A broad, oily protein surface poses a problem of fit. On this YceI family protein from Fulvivirga, aromatic and aliphatic side chains from helices, strands and loops form one such surface, edged with polar and charged groups. A 65-residue helical minibinder must cover the hydrocarbon while accommodating that rim. All structures here are modelled, and every effect on binding is a computed judgment of the interface, not a measurement.

Target sequence: MKKYKLDTDRSKILWTGKNKKMTINGEVEFEKGNFFVELDGKLVGKLKIDLKSIKLASNDDINENQEKDFLNHLASEDFFNVDEYPFAEYEIKEITEKDAEHTIFGILKMKEKAFGLNTTGKIDIEKNGIVAESSFKLSDVNKAITDKITQKYDGEPIESIHLKTYVKADISKEKSLNN

Starting binder: SNEDFEYAFAFFILRFFPPKEKLLNLKNETKEKIEKGEATEEDKEIFKLLKVGFDFFEESEEKKQ

Modelled complex:
């Protein structure tokens, strides 16, 4: 079994939302993460997501007050309530591969609730490191429902919305001890 | 399945357009239709999405009492 430690400086979650009028981007950082590659090649692990790190990328389409209001709203009790729940955790349960694409099956724990959360992407497991990227977006059915509700209240339908996760992890360095 | 996470994610998106009060009213409206046996399949899907979203992000039963 090989152990890998998440490089929190080179790993992040990116959020992108787009409609006809604007595109917005956000980032979320990790607090820590550990991955284990078993002898049969199975990858399992846990990622600890730092919800206090949520930030918006620079954007000409929104002003500083709109950015501040957006971030305050996300951190508030209306959404993530980061003062009480500063972290979310994602636990990888299984990874499958089909046609050179990986499906990652896992459990997201957030605000004392747990969700099954499956993503797709590419995972490269090497001797000294792991490099992975994955994405998630709404199913066509749930996007259609979301658009209908948005349009009911004269909102602009969302053209796309994506979560993209970038992970870099390094092999854990073991020190020899004289026992 | 990640069905409940998709509902929560969809609700998160919705909170940027309609006021929260409109979403809460829609949740209650679809709930009433379900209880009366008058709901369409779309009404049921809307209710499930809004219920999961409010339960996860902000709604509690004491707000309705």
């Amino acid at each position: 079994m090989k152990k890998y430690k998440l490089d929190t400086d080179r790993s992040k979650i990116l959020w992108t939302g787009k409609n006809k009028k604007m595109t917005i981007n956000g980032e979320v950082e990790f607090e820590k993460g550990n991955f284990f590659v078993e002898l049969d090649g199975k990858l399992v692990g846990k990622l600890k997501i730092d919800l206090k790190s949520i930030k918006l990328a620079s954007n000409d389409d929104i002003n500083e007050n709109q950015e501040k209001d957006f971030l305050n709203h996300l951190a508030s009790e209306d959404f993530f309530n980061v003062d009480e729940y500063p972290f979310a955790e994602y636990e990888i349960k299984e990874i499958t591969e089909k046609d050179a694409e990986h499906t990652i099956f896992g459990i997201l724990k957030m605000k004392e609730k747990a969700f099954g959360l499956n993503t797709t992407g590419k995972i490269d497991i090497e001797k000294n490191g792991i490099v992975a990227e994955s994405s998630f977006k709404l199913s066509d059915v749930n996007k259609a429902i979301t658009d209908k509700i948005t349009q009911k209240y004269d909102g602009e339908p969302i053209e796309s919305i994506h979560l993209k996760t970038y992970v870099k992890a390094d092999i854990s360095k073991e020190k020899s001890l004289n026992n | 399945s990640n069905e409940d996470f998709e509902y929560a994610f969809a609700f998160f998106i919705l909170r940027f357009f309609p006021p929260k009060e409109k979403l809460l009213n829609l949740k209650n409206e679809t709930k009433e239709k379900i209880e009366k046996g008058e709901a369409t399949e779309e009404d049921k899907e809307i209710f499930k999405l809004l219920k999961v979203g409010f339960d996860f992000f902000e709604e509690s039963e004491e707000k309705k009492q």

All replacements are in the binder. Each variant is compared with the parent, the best design up to that point.

## Variant 1: E6Q/F56Y

In the binder's first helix, Glu6 rests on target Phe136 and hydrogen-bonds to Ser139 and Asn142. Phe56, in the third helix, lies against target Met110, Lys111, Lys113 and Phe115.

With E6Q/F56Y, predicted binding is essentially unchanged, and the parent stays. Gln6 meets target Val141 and bonds to Asn142 through its backbone, while Tyr56 keeps only Lys113 and Phe115. These conservative replacements appear tolerable together despite the lost contacts.

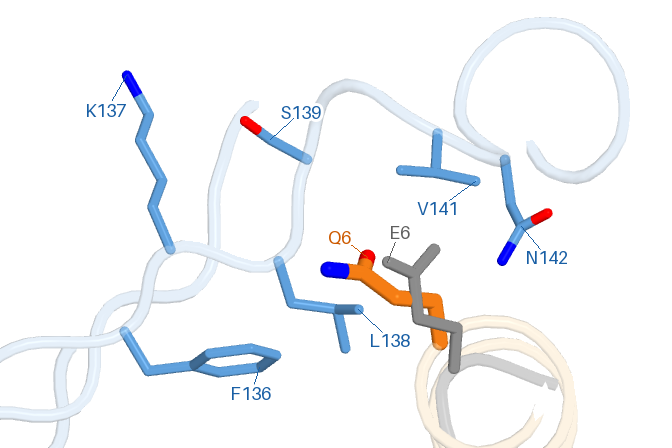
E6Q beside target Phe136, Ser139, Val141 and Asn142, with the old side chain gray, the new one orange and target residues blue. Dashes in these pictures mark polar contacts in a single prediction; some don't hold up in repeat predictions, and the text doesn't count them.

## Variant 2: L14N/K22D

Leu14, in the first helix, touches target Thr146 and Ile149. Lys22, in the second, leans on target Tyr153 and makes a backbone hydrogen bond to it.

The calculation disfavors L14N/K22D. No reliable pose emerges, so new contacts cannot be described. Placing an amide against hydrocarbon may be costly, but the charge reversal could also be responsible.

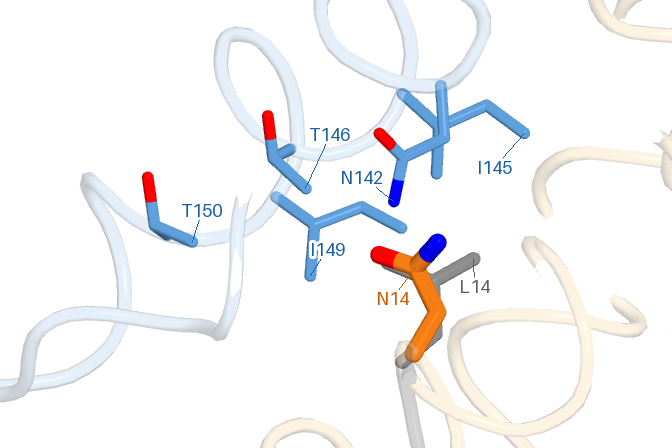
L14N with target Ile145, Thr146 and Ile149.

## Variant 3: Y7N/E58F

Binder Tyr7 rests against target Asn142, and Glu58, in the third helix, sits near the like charge of target Asp78.

The modelled interaction holds steady with Y7N/E58F, and neither replacement is kept. Asn7 hydrogen-bonds to Asn142 and Phe58 lies against Asp78, but binder Glu6 loses its hold on target Phe136 and Ser139. Gains and losses may cancel.

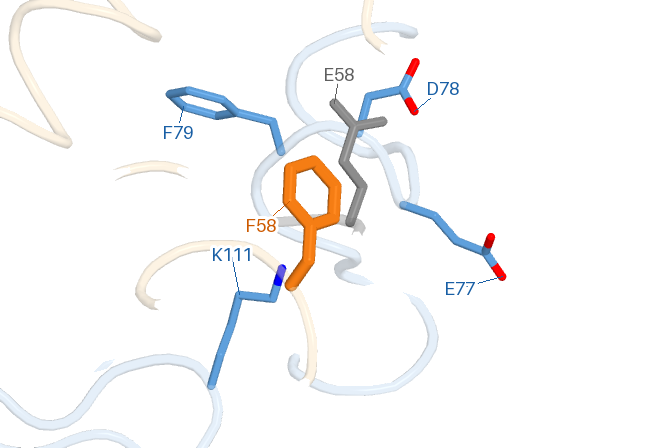
E58F near target Glu77, Asp78 and Phe79.

## Variant 4: F5D/F9Y

Two rings of the first helix occupy the target's hydrophobic face: Phe5 contacts Leu108, Phe115, Leu117 and Phe136, and Phe9 contacts Phe136, Leu138, Ile161 and Leu163.

F5D/F9Y makes no appreciable difference to predicted binding, so the parent remains. The pose shifts: both new residues hydrogen-bond to the backbone of target Gly116, and Tyr9 meets Phe115, Leu117, Leu138 and Val141. This rearrangement probably compensates for the missing ring, and says little about whether the original pose could tolerate aspartate.

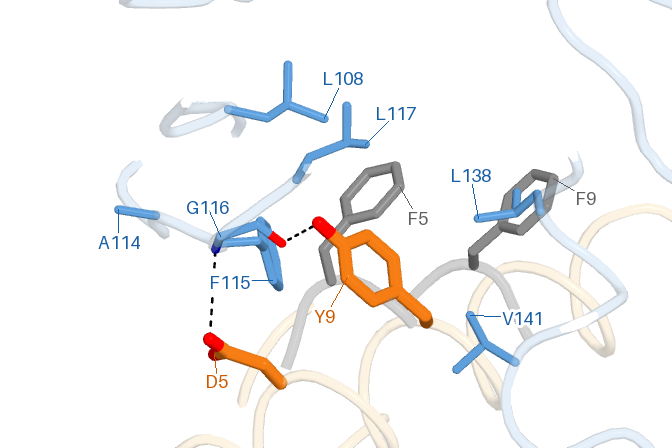
F5D/F9Y among target Phe115, Gly116, Leu117 and Leu138.

## Variant 5: E45M

Glu45, in the binder's third helix, lies against target Ile145.

Predicted binding is much stronger with E45M, which becomes the parent. Met45 touches the same isoleucine, and the likely advantage is that a flexible, nonpolar chain covers it without the cost of stripping water from a carboxylate. The first helix also adjusts, with binder Phe9 leaving target Leu138 and Phe16 reaching Trp15, so the benefit may not be wholly local.

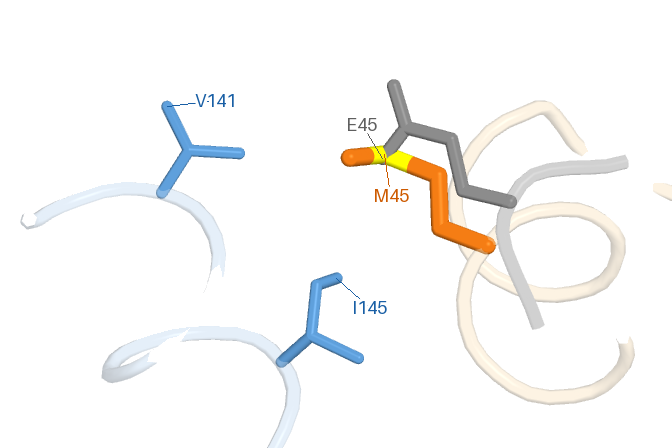
E45M with target Val141 and Ile145.

## Variant 6: E58F

In the current parent, binder Glu58 touches target Phe79.

E58F alone weakens the modelled interaction and is dropped. Phe58 lies against target Asp78, and binder Asn2 loses its hydrogen bond to the backbone of target Asn118. A ring offers little to a carboxylate, which may be why it helps in neither variant that contains it, although the earlier, neutral result came with another parent and a second replacement.

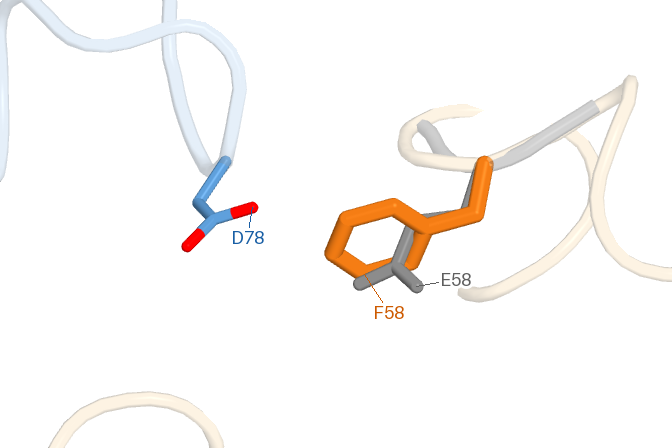
E58F beside target Asp78, with the old binder superimposed on the new pose.

## Variant 7: D4E/A8V

Asp4 and Ala8, one turn apart on the first helix, both touch target Phe115.

The calculation favors D4E/A8V, and both replacements pass into the parent. The longer Glu4 reaches target Lys113 to form a salt bridge while staying on Phe115, and Val8 presents more hydrocarbon to that ring. Either could account for the gain.

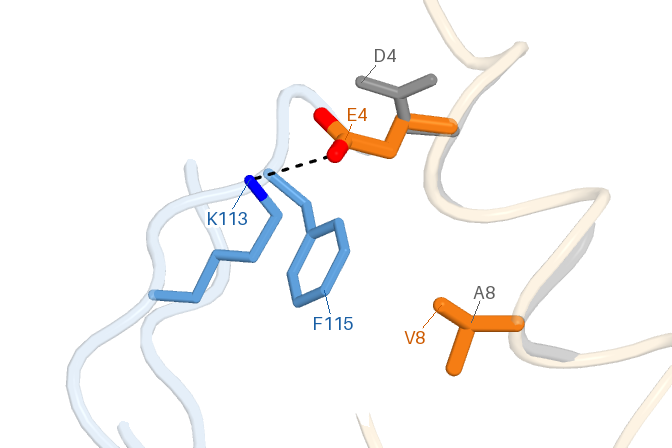
D4E/A8V with target Lys113 and Phe115.

## Variant 8: F17N/P18I

At the end of the first helix, binder Phe17 contacts target Gly17, Lys18, Asn19, Met22 and Ile158. Pro18, in the following loop, has no consistent partner.

With F17N/P18I the modelled interaction gets stronger, and this variant becomes the parent. Asn17 only grazes Ile158, whereas Ile18 settles against target Ile149 and Tyr153. Binder Phe9 regains target Leu138, though Glu4 draws away from Lys113. The new hydrophobic contact from the loop is a plausible cause, but the two replacements are not tested separately.

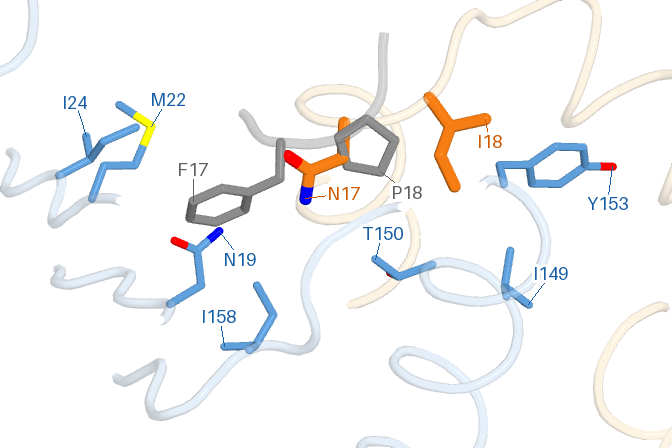
F17N/P18I near target Ile149, Tyr153 and Ile158.

## Variant 9: N2E/E4D

Binder Asn2 lies along target Leu117 and Asn118, hydrogen-bonding to the latter's backbone, while Glu4 touches Phe115.

Predicted binding stays level with N2E/E4D, leaving the parent in place. Glu2 moves to target Ile107, Ala114 and Phe115, and Asp4 makes only glancing contact. Binder Glu3 and Phe5 form backbone-to-backbone hydrogen bonds with target Gly116, suggesting that this end of the helix has an alternative, comparable arrangement.

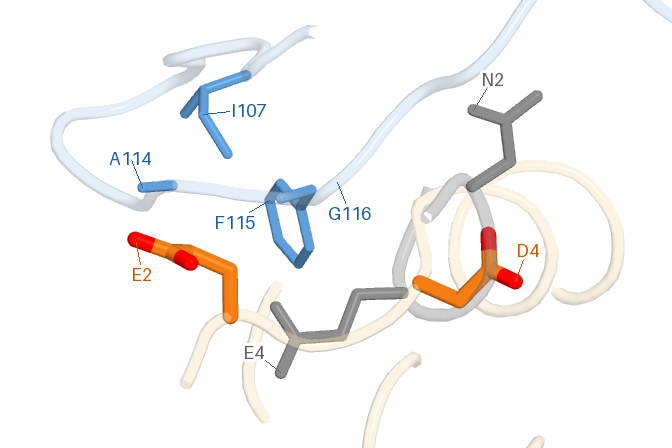
N2E/E4D near target Ile107, Ala114, Phe115 and Gly116, with the old binder overlaid on the new pose.

## Variant 10: N2Q/Y7F

The parent's Asn2 bonds to the backbone of target Asn118, and its Tyr7 rests on Asn142.

Predicted binding is weaker for N2Q/Y7F, which is set aside. Gln2 keeps that bond and adds others to target Gly116 and Asn118, but leaves Leu117. Phe7, lacking the hydroxyl, still touches Asn142. Extra hydrogen bonds need not pay when they merely displace water, though the contacts do not clearly explain the decline.

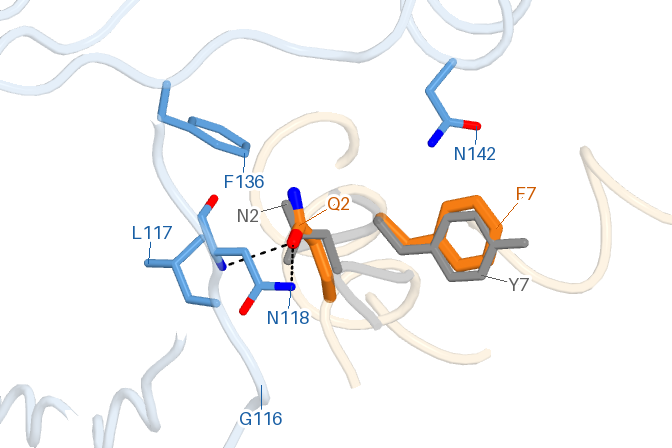
N2Q/Y7F with target Gly116, Leu117, Asn118 and Asn142.

## Variant 11: N2Q/F16L

Binder Asn2 adjoins target Leu117 and Asn118; farther along the first helix, Phe16 contacts target Phe70 and Leu74.

N2Q/F16L is disfavored by the calculation, and the parent stands. Gln2 again gives up Leu117, while Leu16 keeps Phe70 and exchanges Leu74 for Phe79. The smaller side chain may fill this patch less well, but Gln2, common to both weakened variants, is equally suspect.

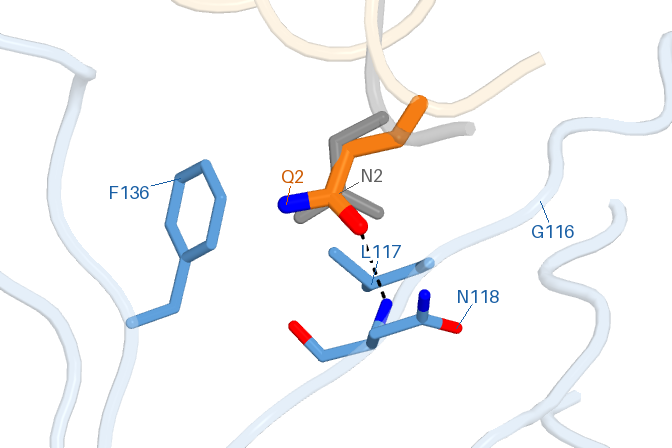
N2Q beside target Gly116, Leu117 and Asn118.

## Variant 12: L14F

Binder Leu14 fits against Thr146 and Ile149 on a target helix.

The modelled interaction gets much weaker with L14F, so leucine is retained. Phe14 touches the same two residues, but binder Ala10 loses target Leu138. Hydrophobicity alone seems insufficient: a large, flat ring probably keeps the helix from seating closely.

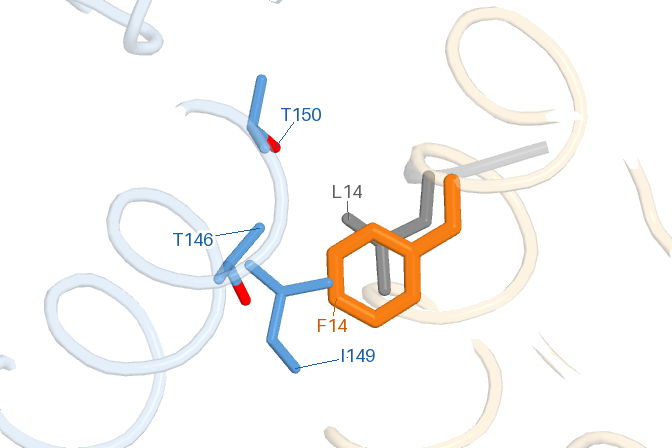
L14F against target Thr146, Ile149 and Thr150.

## Variant 13: L14Q/K64Y

Alongside Leu14, with its contacts to target Thr146 and Ile149, this variant alters Lys64, which only brushes target Glu77 and Glu84 from the end of the third helix.

Predicted binding falls sharply with L14Q/K64Y, and neither is adopted. Gln14 keeps both neighbors, while Tyr64 finds no lasting partner. The polar amide at 14 is the likelier cause, consistent with a site that needs both leucine's shape and its nonpolar character.

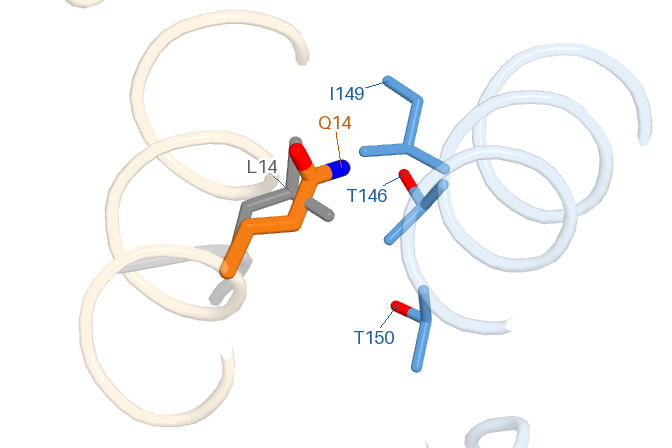
L14Q with target Thr146, Ile149 and Thr150.

## Variant 14: K64R

Binder Lys64 lies at the fringe of the interface, just within reach of target Glu77 and Glu84.

The calculation is indifferent to K64R, and lysine stays. Arg64 preserves the charge but makes no persistent target contact, suggesting that this position contributes little.

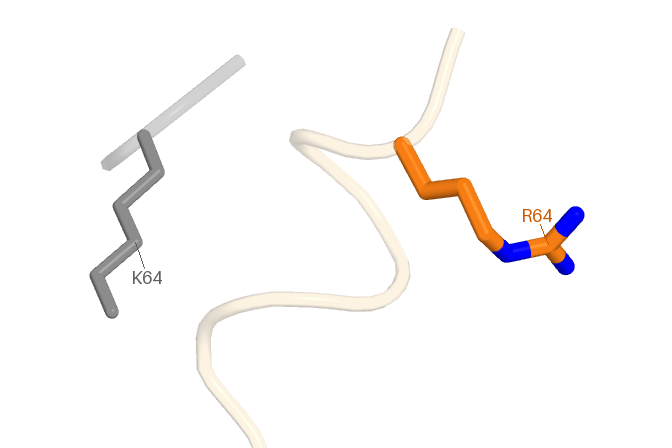
K64R, with the old binder superimposed on the new pose and no target residue near enough to draw.

## Variant 15: N2H/E6W

Binder Asn2 bonds to the backbone of target Asn118. Glu6 lies against target Phe136, Leu138 and Ser139, hydrogen-bonding to Ser139 and Asn142.

N2H/E6W greatly weakens the modelled interaction and is not kept. His2 touches only target Gly116, and Trp6 contacts Leu138, Ser139 and Val141; the hydrogen bonds at both positions disappear. Binder Phe9 and Ala10 also lose contacts, despite a new salt bridge between Arg15 and target Asp78. Since glutamine at 6 was tolerated earlier, tryptophan's bulk may matter more than the lost charge, though His2 could share the blame.

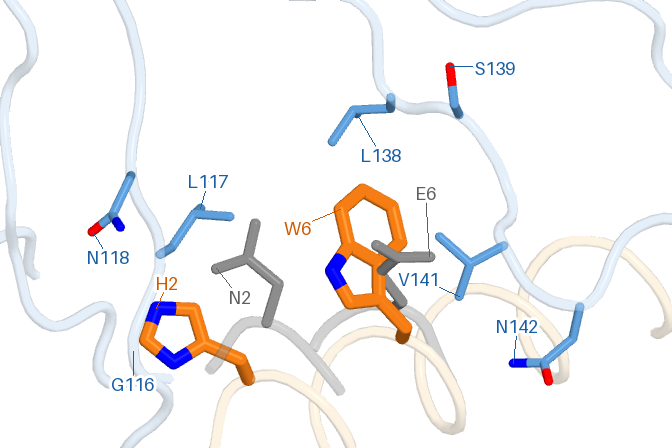
N2H/E6W near target Gly116, Asn118, Ser139 and Asn142.

## Recognition at this site

The best design is variant 8, carrying D4E/A8V/F17N/P18I/E45M. Its interface is modelled with confidence, and its predicted binding is much stronger than that of the starting binder.

Final binder: SNEEFEYVFAFFILRFNIPKEKLLNLKNETKEKIEKGEATEEDKMIFKLLKVGFDFFEESEEKKQ

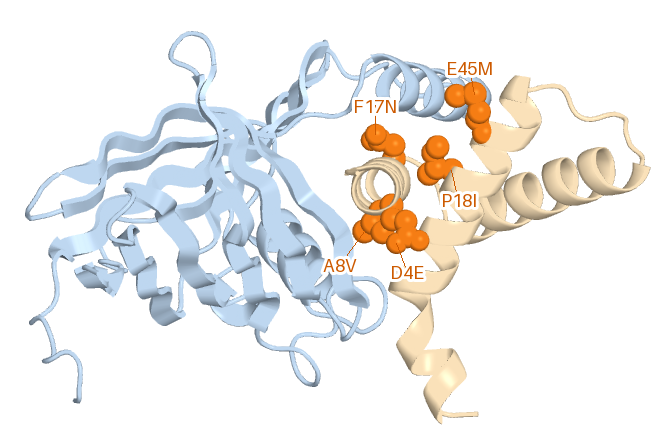
The final complex, with the target pale blue, the binder pale orange and side chains that differ from the start as orange spheres.

The predictions favor well-fitted nonpolar side chains along the target helix bearing Ile145, Ile149 and Tyr153. The clearest evidence is for methionine at binder position 45 and leucine at 14. Isoleucine at 18 is favored together with Asn17, and valine at 8, against target Phe115, together with Glu4.

Binder phenylalanines 5, 9, 12, 16, 56 and 57 cover the remaining hydrophobic surface, although their individual contributions are untested. At the rim, Asn2 and Glu6 supply hydrogen bonds, and binder Lys20 and Glu42 pair with target Asp78 and Lys148.

The calculations argue against aromatic or polar residues at 14 and phenylalanine at 58. Evidence from paired replacements also cautions against tryptophan at 6 and glutamine or histidine at 2. Additional polar contacts alone do not reliably improve predicted binding; matching the size and polarity of each side chain to its patch appears to matter more.